Designing a minibinder against an EAL domain protein

The target is an EAL domain-containing protein from Paraburkholderia aspalathi.

Target sequence: MSQSHSKHAEGLLDSPYEGILVEWLLNTVCQHIRAWRRLGVFVPRISLNLSARQLLGAGLADRILHIARTHDVSPAMLEIEVTEDSLVSDIEQATSVLAALKQAGIFTSLDDFGSRYSSLSYLVRLPIDTLKIDKSFVRAPVDSVARPLATALCARIGASMIGCHF

Starting binder sequence: MPEESELYVLLDPRTGLAYLLEIVERDGEYYLPIAAVPIEEYERMTREDVLEVARRGNRFRLEIQQ

Modelled complex:
């Protein structure tokens, strides 16, 4: 449901203008955060969903830090959401970029976790803060999510998963 | 809580890996430490070995979204 703050950017995501659109989005978000703070409104952390090409562009963490500082906005006010598709296109580069974002104090999350049939091997090394999973993926009992989540992971990870112990 | 945690092992013969998961609830939030070892190595590990490796694994906060 949540989208980026730029509606017209979709047609340009495969072009050299993609970097300009990311920077425009970051400036716009930071301007809004600053404006809301001046009104005394509580501003929650703002999530930005980036495509694989936007994530893997050169110097993303440095660009975010620069723009945030320009607007007097803490990097901790920003969260970068990525998808599994973005990661699997170039897992080594994606891991490097995500590590840089985390070191810069920018929150990171993997959106729609469990939506693909893929191995868990990339999670072992992935430097992100949060895995976002859909409510329908996990049906929790009244007092615990743990067992239903483990069962759902077994079911979703691929046909070759053999079992859960305990 | 070490005695109350549930340890899960997911065997993936396609990759030859055993994924070691301990799903942890703390203060109303859920966390997932995850590690991986070759299945052959897992088969020689005690329960305490598995828990120690899982706890040193990469840790994520889980967010359930609408």
């Amino acid at each position: 449901m949540s989208q980026s703050h730029s509606k017209h950017a979709e047609g340009l995501l495969d072009s050299p203008y993609e970097g300009i659109l990311v920077e425009w989005l970051l400036n716009t978000v930071c301007q809004h955060i600053r404006a809301w703070r001046r009104l005394g409104v509580f501003v929650p952390r703002i999530s930005l969903n980036l495509s694989a090409r936007q994530l893997l562009g050169a110097g993303l963490a440095d660009r975010i830090l620069h723009i945030a500082r320009t607007h007097d906005v803490s990097p901790a006010m920003l969260e970068i959401e990525v998808t599994e598709d973005s990661l699997v296109s170039d897992i080594e580069q994606a891991t490097s970029v995500l590590a840089a974002l985390k070191q810069a104090g920018i929150f990171t999350s993997l959106d729609d976790f469990g939506s693909r049939y893929s191995s868990l091997s990339y999670l072992v090394r992935l430097p992100i803060d949060t895995l976002k999973i859909d409510k329908s993926f996990v049906r929790a009992p009244v007092d615990s999510v743990a067992r239903p989540l483990a069962t759902a992971l077994c079911a979703r990870i691929g046909a070759s998963m053999i079992g859960c112990h305990f | 809580m070490p005695e109350e945690s549930e340890l899960y092992v997911l065997l993936d013969p396609r990759t030859g890996l055993a994924y070691l998961l301990e799903i942890v609830e703390r203060d109303g939030e859920y966390y997932l430490p995850i590690a991986a070892v070759p299945i052959e190595e897992y088969e020689r590990m005690t329960r305490e070995d598995v828990l120690e490796v899982a706890r040193r694994g990469n840790r994520f906060r889980l967010e359930i979204q609408q």

All structures and binding effects described here come from computer prediction, not laboratory experiment.

1. With the binder swaps Leu62→Pro and Glu63→Lys, binding would probably be severely compromised. Originally, Leu62 rests against target Leu131, while Glu63 lies along target Lys132 and forms backbone hydrogen bonds with target Leu131 and Ile133. The variant cannot be placed reliably on the target. Proline may distort the paired strand, and the new lysine may repel its target neighbor.

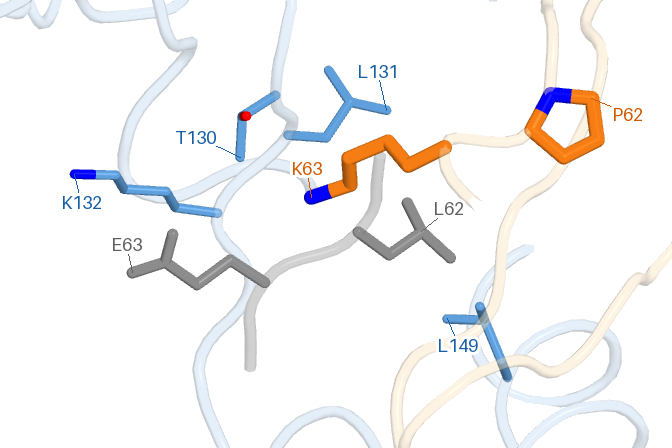
Leu62→Pro and Glu63→Lys overlaid on the earlier pose near target Leu131 and Lys132, with old side chains gray, new ones orange and target residues blue. The close-ups each come from a single predicted structure, whose polar contacts are dashed; some don't hold up in repeat predictions, and the text doesn't count them.

2. Calculations indicate that Tyr8→Phe with Leu11→Val favors complex formation. Tyr8 touches target Ala150, whereas Phe8 also reaches Leu153, Cys154, Cys164 and Phe166, a nonpolar pocket that plausibly suits a ring without a hydroxyl. Position 11 trades packing against target Ile162 for a backbone hydrogen bond to it. Both swaps enter the working design, though their shares are not separated.

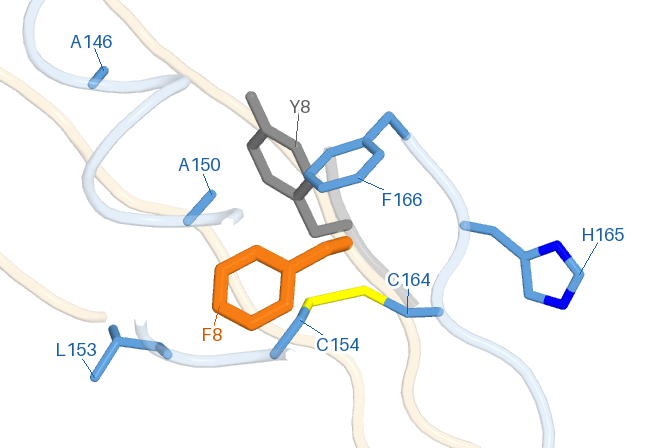
Tyr8→Phe among target Ala150, Leu153, Cys154, Cys164 and Phe166.

3. The predicted binding outcome for Val11→Leu with Arg14→Glu, compared with the working design, is a loss. The backbone bond at position 11 moves from target Ile162 to Ser160, and Glu14 gives up arginine's faint contact with that serine. Binder Val9 also loses its backbone bond to target His165, suggesting that the strand pairing has slipped.

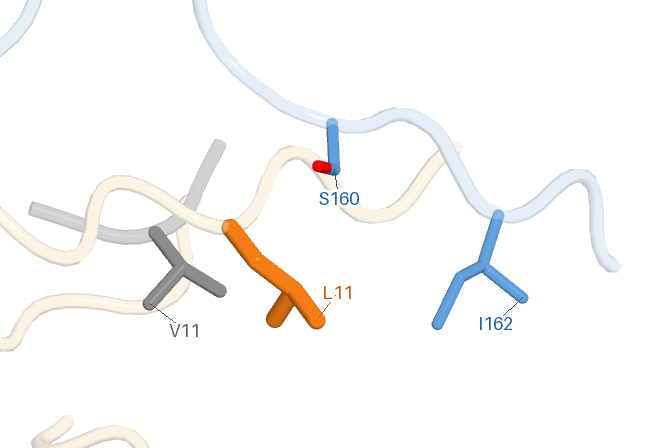
Val11→Leu beside target Ser160 and Ile162.

4. The Glu6→Gln, Pro13→Thr variant should bind less tightly than the working design. Glu6 lies against target Ala146 and forms a salt bridge with target Arg147, while Pro13 leans on target Ile162. Neither replacement keeps a steady contact. Glutamine has glutamate's shape without its charge, so the missing salt bridge is a plausible cost.

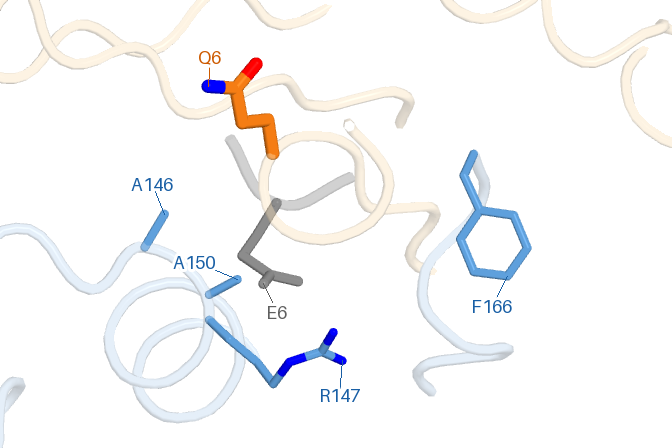
Glu6→Gln near target Ala146 and Arg147.

5. Making Val11→Leu and Tyr42→Trp would probably compromise binding. Leu11 touches target Ile162, but its backbone bond again moves to Ser160. Tyr42 only grazes target His165, whereas Trp42 settles against target Ile162, and binder Phe8 loses target Phe166. The bulkier ring may nudge the first strand out of place.

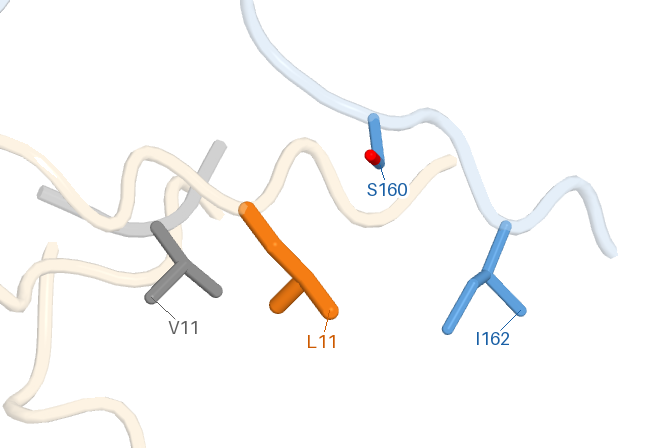
Val11→Leu with target Ser160 and Ile162.

6. Calculations indicate that Met1→Pro with Val11→Leu is neutral toward complex formation. Position 1 has no lasting target contact in either form, and Leu11 keeps valine's backbone bond to target Ile162. Leucine thus appears tolerable here, which casts suspicion on its partner swaps in trials 3 and 5.

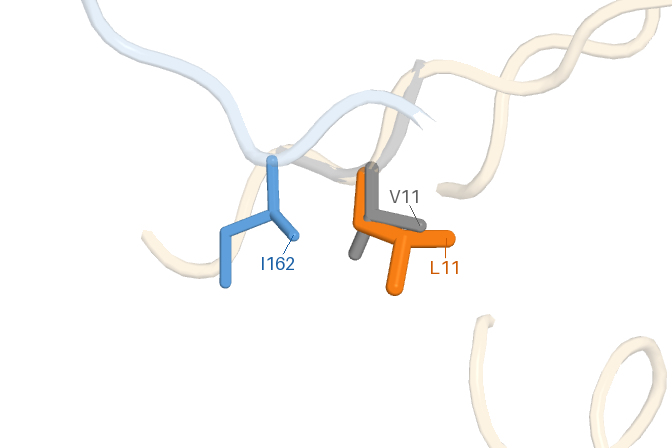
Val11→Leu next to target Ile162.

7. For Val9→Leu with Val11→Met, the predicted binding outcome is a large loss. The valines form backbone bonds with target His165 and Ile162, respectively, while their replacements merely brush that stretch. Valine's branched side chain favors strand geometry, so removing both may loosen the pairing.

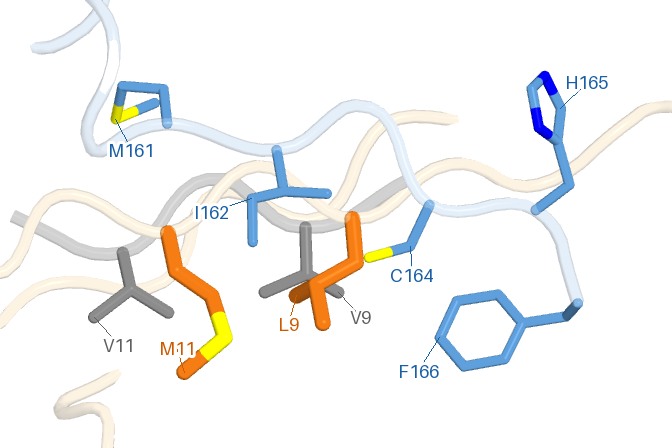
Val9→Leu and Val11→Met along target Met161, Ile162, Cys164 and His165.

8. The Pro2→Ser, Val11→Leu variant should bind about as well as the working design. Neither proline nor serine at position 2 engages the target. Position 11 exchanges its backbone bond to target Ile162 for packing against it, apparently an even trade.

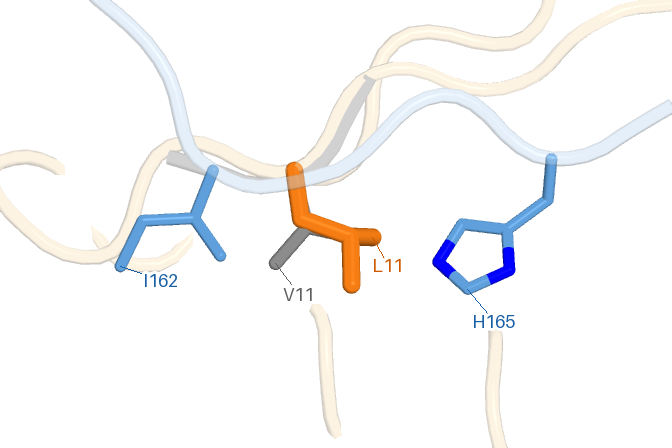
Val11→Leu near target Ile162 and His165.

9. With Val11→Leu and Pro33→Tyr, binding would probably improve. Leu11 now keeps the backbone bond to target Ile162 and nestles against it too. Position 33 has no steady target contact before or after. Since leucine brings no gain in its other pairings, replacing proline may help by steadying the binder's third strand, though the contacts cannot show this. Both swaps are carried forward.

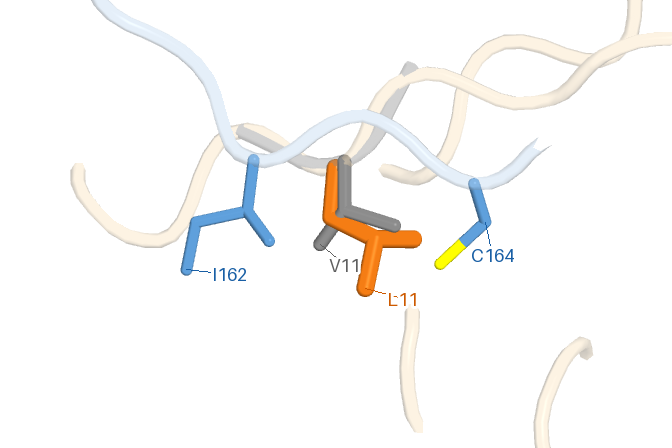
Val11→Leu beside target Ile162 and Cys164.

10. Calculations indicate that Phe8→Thr with Ala36→Leu disfavors complex formation. Phe8 sits against target Ala150, Leu153 and Cys154, but Thr8 meets Pro148 instead. Leu36 makes fuller contact with target Val124 than alanine does, yet the binder shifts and its Glu6 loses the salt bridge to target Arg147. Threonine is probably too small and polar to anchor this pocket.

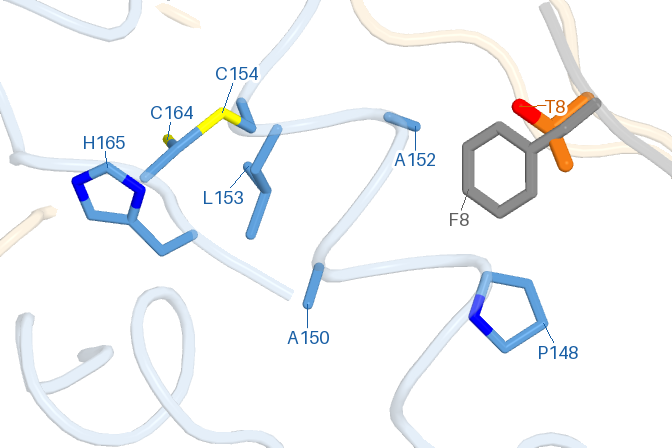
Phe8→Thr near target Pro148, Ala150, Leu153 and Cys154.

11. The computed binding outcome for Glu6→Ile with Ile34→Trp is a loss. Ile6 touches target Ala146 and Phe166 but cannot form the salt bridge to Arg147. Trp34 keeps isoleucine's contacts with target Leu120, Leu123 and Val124 and adds Leu153, while binder Leu10 and Tyr19 lose contacts on that patch. Lost charge, crowding or both may be responsible.

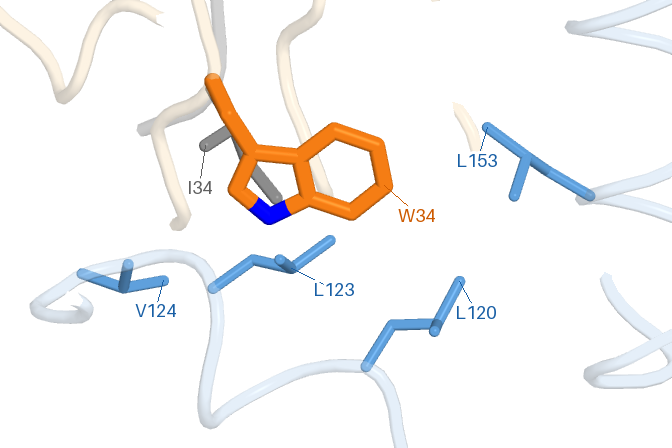
Ile34→Trp against target Leu120, Leu123, Val124 and Leu153.

12. The Glu4→Met, Ala36→Val variant should match the working design in binding. Glu4 hydrogen-bonds to target Ser144 and the backbone of Val145 and Ala146, whereas Met4 holds no steady contact. Val36 sits more firmly against target Val124 than alanine does. Either the effects cancel or Glu4's bonds are worth little.

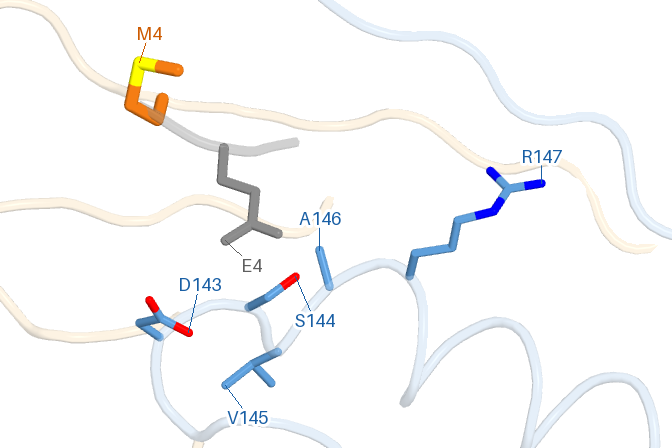
Glu4→Met near target Ser144, Val145 and Ala146.

13. Making Glu4→Thr and Tyr30→Leu would probably leave binding unchanged. Thr4 also gives up the bonds around target Ser144, and Leu30 takes over tyrosine's contact with target Val145. That valine seems to need a nonpolar neighbor, not necessarily a ring.

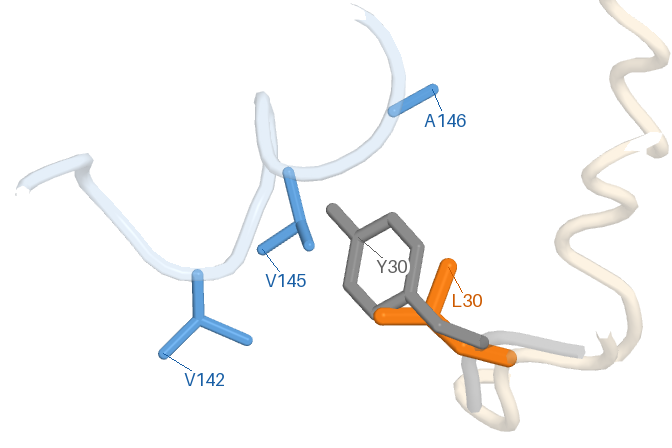
Tyr30→Leu beside target Val142, Val145 and Ala146.

14. Calculations indicate that Leu7→Trp with Ile34→Tyr disfavors complex formation. Position 7's packing and backbone bond move from target Phe166 to His165, and binder Leu11 loses its bond to target Ile162, suggesting a displaced strand. Tyr34 keeps isoleucine's contacts and adds a hydrogen bond to the backbone of target Leu120, but binder Tyr19 loses target Val124 and Met161. Either ring may be too bulky.

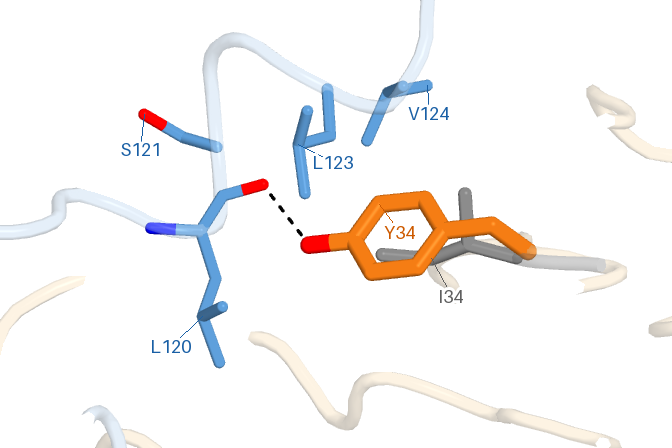
Ile34→Tyr against target Leu120, Ser121, Leu123 and Val124.

15. For Ile23→Pro with Arg59→Lys, the predicted binding outcome is a loss. Ile23 spans target Ala146, Leu149 and Ala150, while Pro23 reaches only Ala146. Position 59 just skims target Ile128 in either form. Proline is the likelier cause, since it covers less of the target helix and fits poorly within a strand.

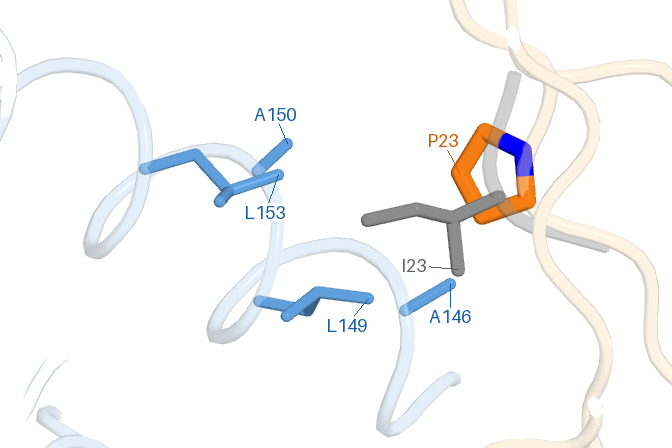
Ile23→Pro facing target Ala146, Leu149 and Ala150.

16. The Glu4→Ile, Gln66→Tyr variant should bind about as tightly as the working design. Ile4 replaces glutamate's hydrogen bonds with glancing contacts at target Ser144 and Ala146. Tyr66 lies against target Lys135, which glutamine scarcely reaches. Once more, Glu4's bonds look dispensable.

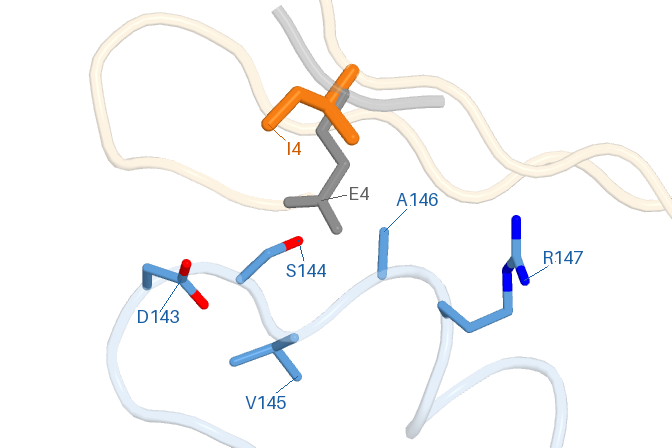
Glu4→Ile near target Ser144, Val145 and Ala146.

17. With Glu6→Asp and Ile34→Glu, binding would probably be badly compromised. Asp6 keeps the charge and touches target Ala146, but seems too short to reach Arg147. Glu34 retains only target Val124, losing Leu120 and Leu123 and bringing a charge to a greasy patch. Binder Asn58 also loses its bonds to the backbone of target Leu123 and Leu126. Either swap could be costly.

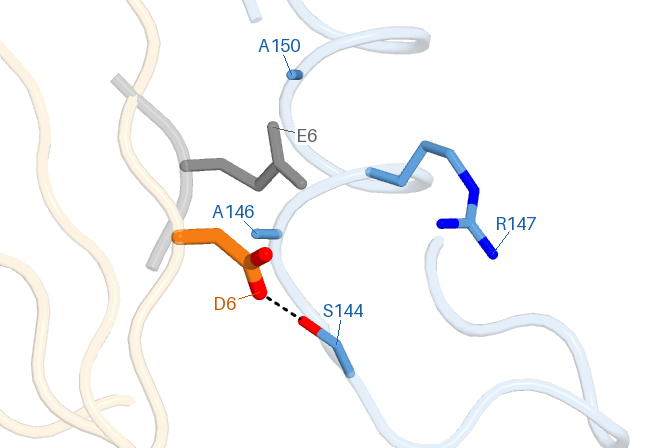
Glu6→Asp near target Ala146 and Arg147.

The best design overall comes from trial 9 and is predicted to bind far better than the start. It carries Tyr8→Phe and Pro33→Tyr, with position 11 back to leucine.

Final binder sequence: MPEESELFVLLDPRTGLAYLLEIVERDGEYYLYIAAVPIEEYERMTREDVLEVARRGNRFRLEIQQ

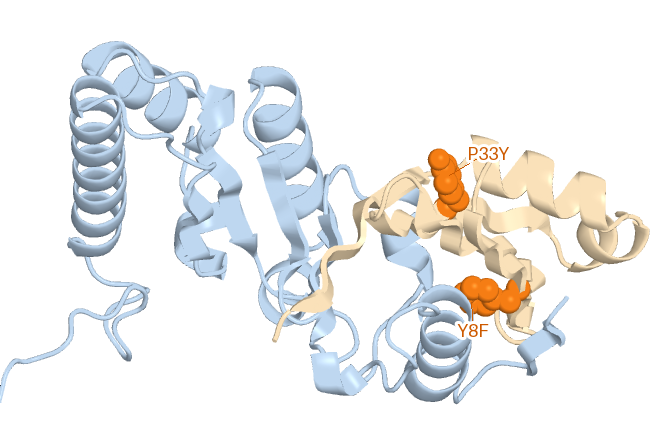
The final complex, with the target pale blue, the binder pale orange and side chains that differ from the start as orange spheres.

The predictions favor a binder that pairs backbones with the target in two places: binder Leu7, Val9 and Leu11 along target Ile162 to Phe166, and binder Arg61, Glu63 and Gln65 along target Asp129 to Lys135. Nonpolar side chains fill the surfaces between them. Phenylalanine suits binder position 8, against target Ala150, Leu153 and Cys154, while isoleucine suits position 23, over target Leu149, and position 34, on target Leu120, Leu123 and Val124. Glutamate at binder position 6 has the charge and reach for target Arg147. Binder positions 1, 2 and 4 look permissive.

Because every trial pairs its swaps, these preferences remain inferences. The predictions argue against proline in the binder's strands, a small polar residue at 8, bulky rings or charge at 34, and changes that shift the first strand's pairing with the target.